This site on TsaE, a bacterial tRNA threonylcarbamoyladenosine biosynthesis protein, mixes hydrocarbon with charge: leucine, proline and valine share its helices with polar side chains and lysines. A nanobody has to cover the greasy parts while compensating any polar group it pulls out of water. All structures and binding changes below are computational predictions, not observations.

The target: MELTYTLQELPEIAGKVLSAATTKTLLFYGEMGVGKTTFINVLAKKLGVSEVMGSPTFSIVNEYELANDLLYHFDCYRIETEDEALDIGIEDYLDSGHWCFIEWPERIESLLPKDTTRIQLTKNQNGSRTVYIESL

The starting nanobody: QVQLVESGGGLVQAGGSLRLSCAASGSIDVILEQGWYRQAPGKQRELVATIDDDGGTKYADSVKGRFTISRDNAKNTVYLQMNSLKPEDTAVYYCRHDLISSLELGEYWGQGTQVTVSS

A model of the two together, with the target as the first chain:
């Protein structure tokens, strides 16, 4: 699935992405500044997160409550070794059955489950974005 | 920066009506949720009503059937129609917007507007 959008269209697009997702582990790919964290925050709001979300770049993971579930938001940008991810117990989060939204999943490639939803964001020349969704 | 301005508060007799307005201004990319909260003296701020980007609404039990939240997306404005007002509705009413500004999701609050319901 491929969708082009403006920031004003993002709530509608986020709903379509959630409907297209085949797993609860969503991997977010894209260059710095493309809007991965903003996209994740809108997806989380659609899932029912009521609090304002921040990027977990320094904490690596933030946890958010849903009505009958949890959302784990990971930012792996600062992870230099997979041992750092193992030290925070990332395998427990990935195996929990809860939602996992992962920025910079390249940093932990060998730790990722086989069944994931890959989300690629690109910024277009006109300032719009394109989202590409692929289930593995 | 993003600013929220409430209006429409005032003094009203029990059984009367008021309509609150809250306009958001500034650099706004998208509004995800809007709401009204209230705080009476010596009490905690409590939810009154919310409306999300899909038009879904939620109300506190104490106001269901009497209050109606609505919005005008073109004006970035949320409204609260308050009917059959009671002395217990006396409070400072605050609007809240969850919105994206400069690619950053944030929570914004107005300064508050006083609603006083006399018996």
């Amino acid at each position: 699935m491929e969708l082009t959008y403006t920031l004003q269209e993002l709530p509608e697009i986020a709903g379509k992405v959630l409907s297209a997702a085949t797993t609860k582990t969503l991997l977010f790919y894209g260059e710095m500044g493309v809007g991965k964290t903003t996209f994740i925050n809108v997806l989380a709001k659609k899932l029912g997160v009521s609090e304002v979300m921040g990027s977990p770049t320094f904490s690596i993971v933030n946890e958010y409550e849903l009505a009958n579930d949890l959302l784990y938001h990971f930012d792996c940008y600062r992870i230099e070794t997979e041992d750092e991810a193992l030290d925070i117990g990332i395998e427990d989060y990935l195996d929990s059955g809860h939602w996992c939204f992962i920025e910079w999943p390249e940093r932990i490639e060998s730790l990722l489950p086989k069944d994931t939803t890959r989300i690629q964001l690109t910024k277009n020349q006109n300032g719009s974005r394109t989202v590409y969704i692929e289930s593995l | 920066q993003v600013q929220l301005v409430e209006s429409g508060g005032g003094l009203v007799q029990a059984g009367g009506s008021l309509r609150l307005s809250c306009a958001a201004s500034g650099s706004i990319d998208v509004i995800l949720e809007q709401g009204w909260y209230r705080q009476a003296p010596g009490k905690q701020r409590e939810l009154v009503a919310t409306i999300d980007d899909d038009g879904g609404t939620k109300y506190a039990d104490s106001v269901k059937g009497r209050f109606t939240i609505s919005r005008d997306n073109a004006k970035n404005t949320v409204y609260l129609q308050m009917n059959s007002l009671k002395p217990e509705d006396t409070a400072v009413y605050y609007c809240r917007h969850d919105l994206i500004s400069s690619l950053e999701l944030g929570e914004y609050w107005g300064q508050g507007t006083q609603v006083t319901v006399s018996s």

Numbering runs sequentially along each chain rather than following an antibody scheme. Each candidate makes one replacement in the parent, meaning the best design so far.

Start with D54N in CDR2, where the binder's aspartate forms a salt bridge with target K46. This variant's predicted binding is stronger than the parent's, so N54 is carried forward. The asparagine only grazes K46, while binder L32 gains contact with target K45. Binder D53 also pairs with K46 in the starting design, so a second carboxylate may cost more in desolvation and repulsion than it returns.

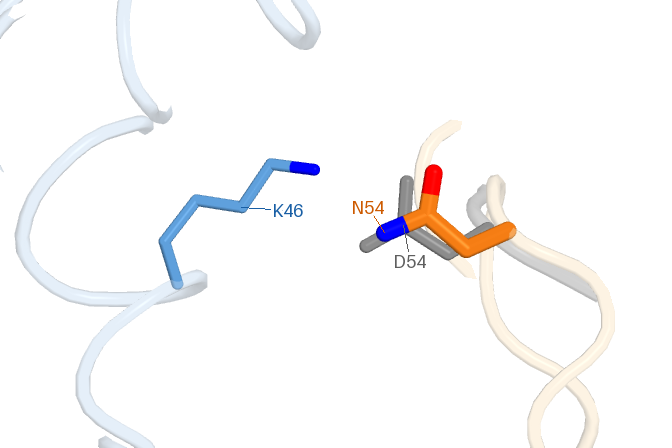
D54N beside target K46, with the old side chain in gray, the new one in orange and target residues in blue. Here and below, any dashes link polar atoms that lie close in one sampled model; a bond that most other predictions lack is treated as absent in the text.

L105G removes a CDR3 side chain that rests against target N41 and V52. Against the parent, it is predicted to make a much poorer binder. No reliable pose emerges. Glycine gives up the packing surface and loosens the backbone, and either could be responsible.

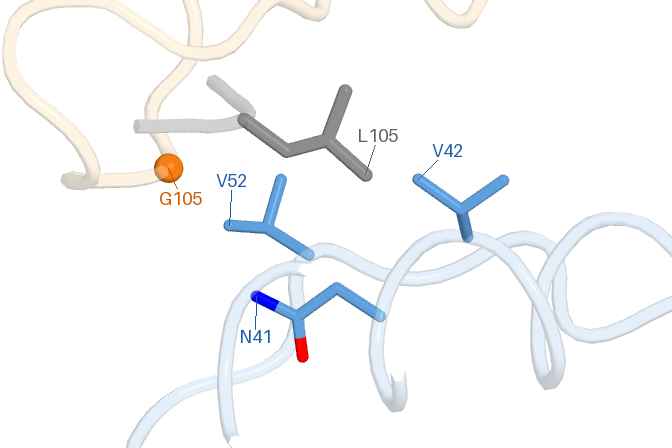
L105G with target N41, V42 and V52.

In CDR1, binder L32 sits against target P11, V42 and K45, and the next candidate is L32H. The replacement strongly disfavors binding in the model, and the complex cannot be placed with confidence. A flat, polar imidazole is probably a bad match for a spot lined by proline and valine.

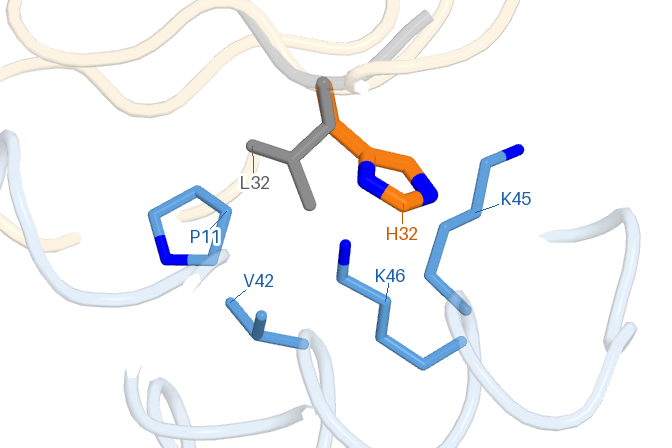
L32H laid onto the parent's pose, with target P11, V42, K45 and K46.

I100L rearranges a CDR3 side chain that lightly brushes target L10, T38 and V42. Judged against the parent, the variant's predicted hold is looser, with no dependable pose. The two residues are isomers, so shape is the likely issue: isoleucine branches nearer the backbone, which may help set the loop.

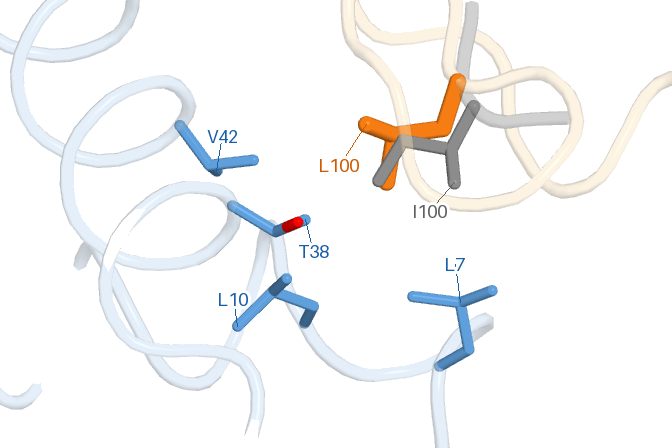
I100L with target L7, L10, T38 and V42.

Further along CDR3, binder E107 just reaches target V52, and E107T shortens and neutralizes it. The takeaway is that predicted binding improves, and T107 joins the parent. The threonine packs against V52, plausibly because its methyl group suits a valine better than a carboxylate does.

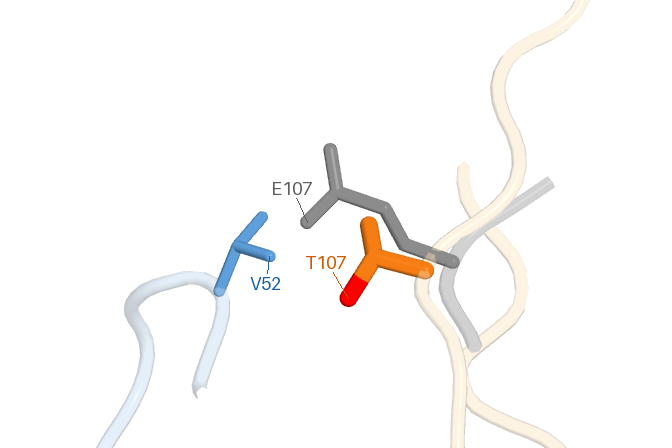
E107T with target V52.

Binder V30 in CDR1 nestles against Q8 and P11 on a target helix. Consider V30M, which worsens predicted binding sharply and leaves the pose unresolved. A long, flexible methionine may not fit where the compact valine does.

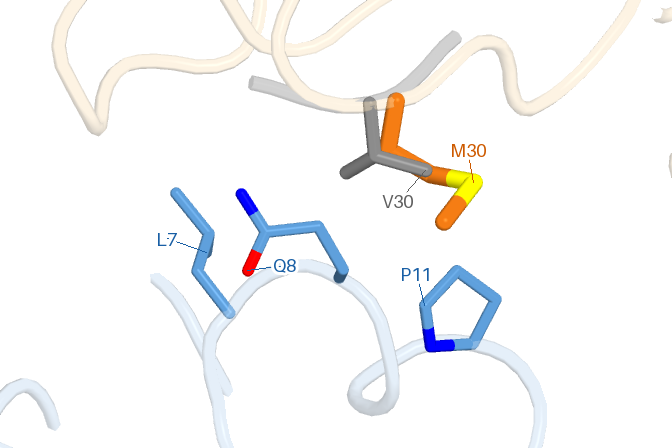
V30M with target L7, Q8 and P11.

S101A takes the hydroxyl off a CDR3 residue with no consistent target contact. Binding is computed to be on par with the parent's, and serine stays. Alanine makes no lasting contact either, so the target probably has little way of telling them apart.

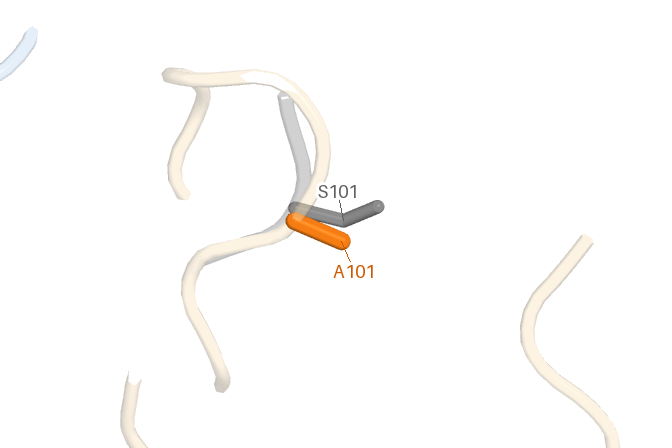
S101A, with no target residue close enough to be drawn.

V30I adds a single carbon to the binder valine that meets target Q8 and P11. It is predicted to leave the nanobody a far poorer binder than the parent, without a trustworthy pose. Isoleucine keeps valine's branching and hydrophobicity, so together with methionine it suggests a tight size limit.

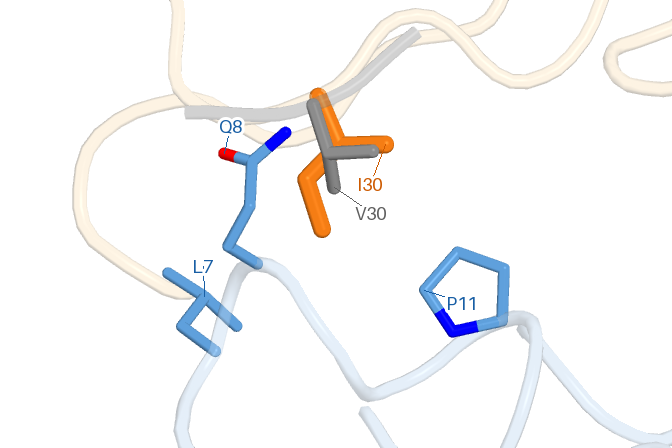
V30I with target L7, Q8 and P11.

L32R puts a positive charge in place of the binder leucine touching target P11, V42 and K45. It heavily disfavors modelled binding, and no convincing arrangement is found. Arginine would bring its charge near target K45 and K46, but since histidine also fares badly, the simpler inference is that this spot needs leucine's nonpolar shape.

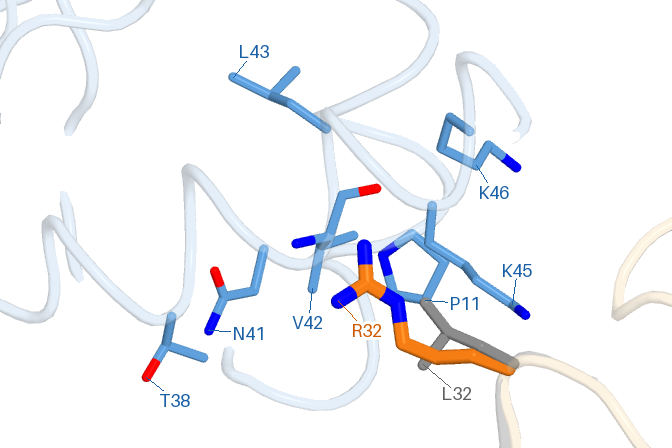
L32R laid onto the parent's pose, with target P11, T38, N41, V42, L43, K45 and K46.

D29E lengthens a CDR1 side chain that lies against target L7. The variant's computed hold is firmer than the parent's, and E29 is kept. Glutamate has the same charge and still packs against L7, so the contacts do not explain the gain.

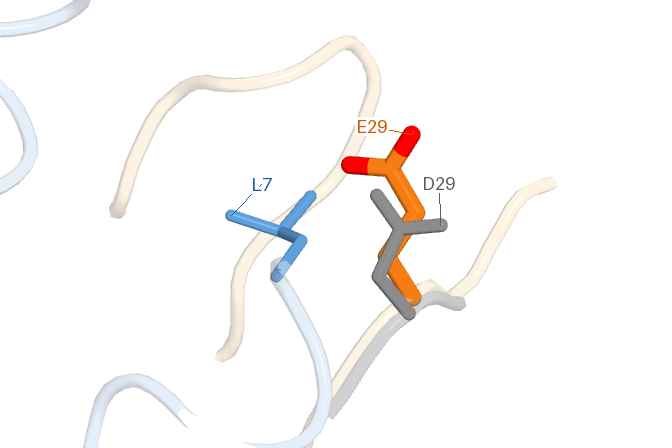
D29E with target L7.

Binder E104 in CDR3 skims target T38, and E104F swaps its carboxylate for an aromatic ring. Here the prediction is that binding deteriorates. The phenylalanine finds no stable contact with the target, so it likely adds exposed hydrophobic surface for nothing in return.

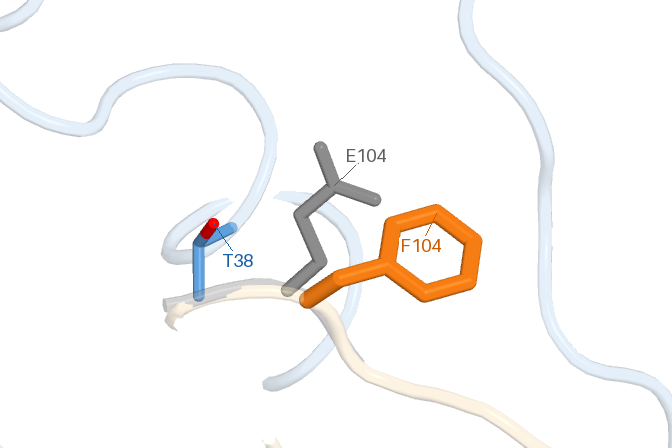
E104F with target T38.

Back in CDR2, binder N54 has only a glancing contact with target K46. Consider N54T, which is expected to leave binding about where it is, so the parent keeps asparagine. Threonine grazes K46 too. That fits the idea that the earlier gain comes from losing the charge rather than from anything special about an amide.

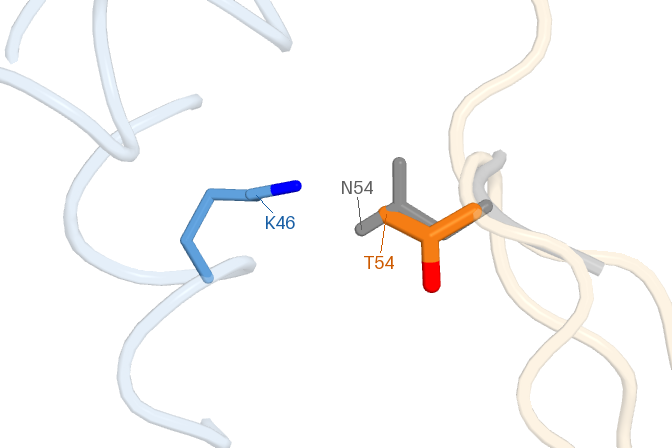
N54T with target K46.

L105F enlarges the CDR3 leucine, which in the current parent lies against target N41 and V42. Predicted binding is stronger, and F105 is adopted. The ring keeps N41 and reaches target M53. Binder I100 shifts its packing from target L7 to T38, and binder L32 loses target K45. Aromatic rings pair well with methionine, and given the glycine result, this position seems to reward nonpolar bulk, though the neighboring shifts may contribute.

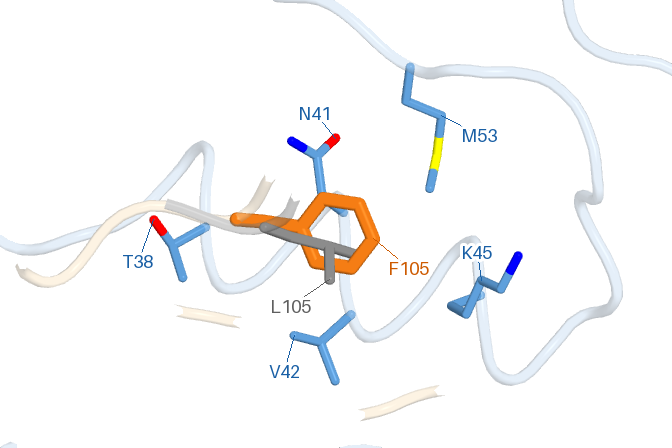
L105F with target T38, N41, V42, K45 and M53.

Binder L103, also in CDR3, leans on target L7 and hydrogen bonds through its backbone to target T38. Against the parent, L103E is predicted to make a better binder, and it is carried forward. Glutamate retains both interactions and adds salt bridges to K123 and R129 on the target's strands. Binder V30 also picks up target Q8, and binder I100 picks up target V42. The methylenes apparently stand in for leucine, while the carboxylate reaches charges that leucine cannot use.

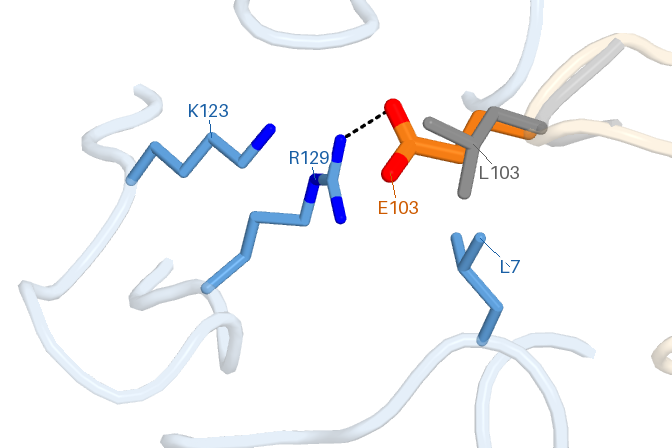
L103E with target L7, K123 and R129.

N54Q extends the binder amide that brushes target K46. Its influence on predicted binding is roughly neutral, and N54 remains. Glutamine is just as marginal a partner for K46, and binder I100 loses its packing against target V42 at no evident cost. The neutral polar residues tried at 54 look interchangeable.

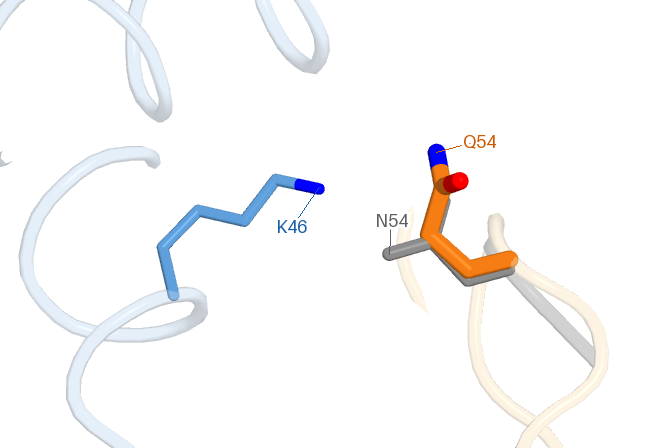
N54Q with target K46.

E33K reverses the charge of a CDR1 residue that both packs against target K45 and forms a salt bridge with it. The predicted hold is much looser than the parent's. The nanobody adopts a different pose, with K33 hydrogen bonding to the backbone of target S19. Turning attraction to K45 into repulsion probably makes the original arrangement untenable.

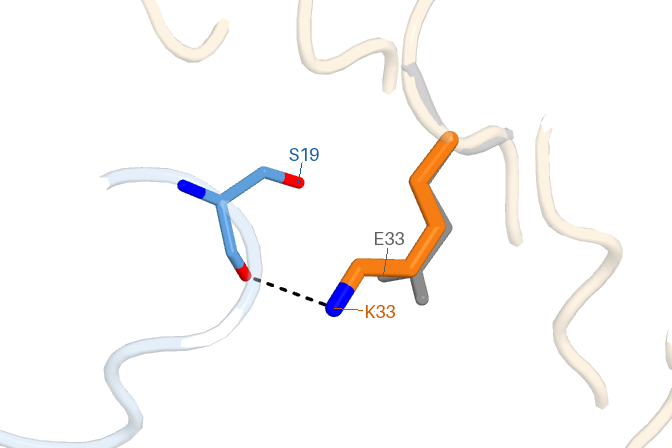
E33K with target S19, the parent laid onto the new pose.

E29D returns the binder glutamate resting on target L7 to its starting identity. The upshot is that computed binding holds about steady, so E29 stays. Aspartate packs against L7 as well. Glutamate's earlier advantage does not reappear in this parent, so it may be marginal or depend on the rest of the interface.

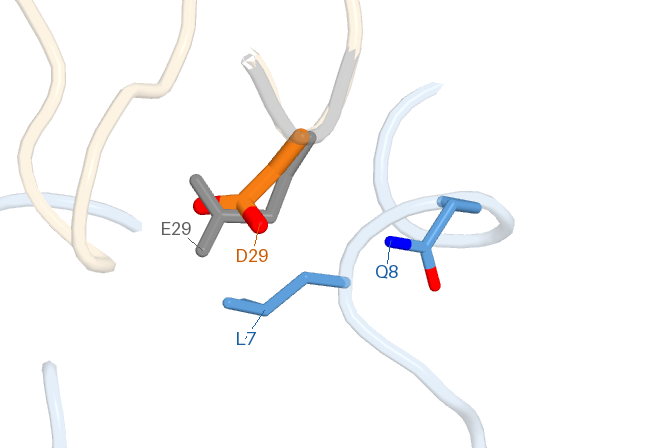
E29D with target L7 and Q8.

The best design overall carries D29E, D54N, L103E, L105F and E107T. Its predicted binding is far better than the starting nanobody's, and its interface is modelled with confidence.

Its sequence: QVQLVESGGGLVQAGGSLRLSCAASGSIEVILEQGWYRQAPGKQRELVATIDDNGGTKYADSVKGRFTISRDNAKNTVYLQMNSLKPEDTAVYYCRHDLISSEEFGTYWGQGTQVTVSS

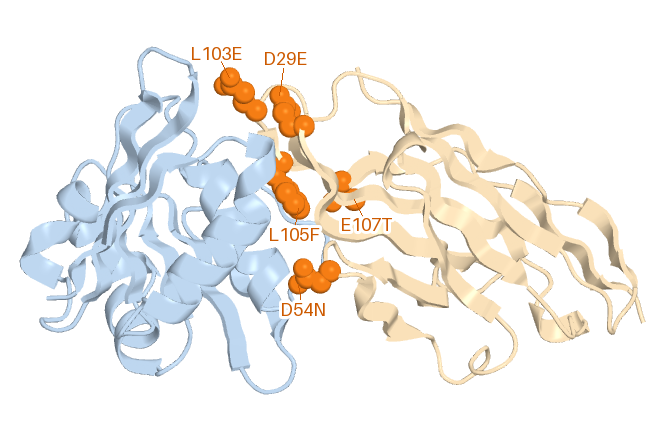
The final complex, with the target in pale blue, the binder in pale orange and side chains that differ from the start as orange spheres.

For this target, the predictions favor closely fitted aliphatic side chains against the helices: binder V30 on target Q8 and P11, binder L32 on target P11 and V42, and binder I100 on target T38 and V42. They also favor a large nonpolar residue at binder 105, with phenylalanine covering target T38, N41 and M53, and a small, neutral threonine at binder 107 against target V52.

Acidic residues suit the places where they reach a target cation. Binder E33 and D98 pair with target K45, binder D53 with target K46, and binder E103 with target K123 and R129, although D53 and D98 are untested by replacement. Binder 54 does better neutral and polar despite giving up a salt bridge. Either acid serves at binder 29 in the final context, and serine or alanine at 101.

On the binder, the predictions argue against enlarging V30, putting polar or basic residues at 32, moving the branch of I100, stripping the side chain from 105, placing an aromatic ring at 104, and reversing the charge at 33.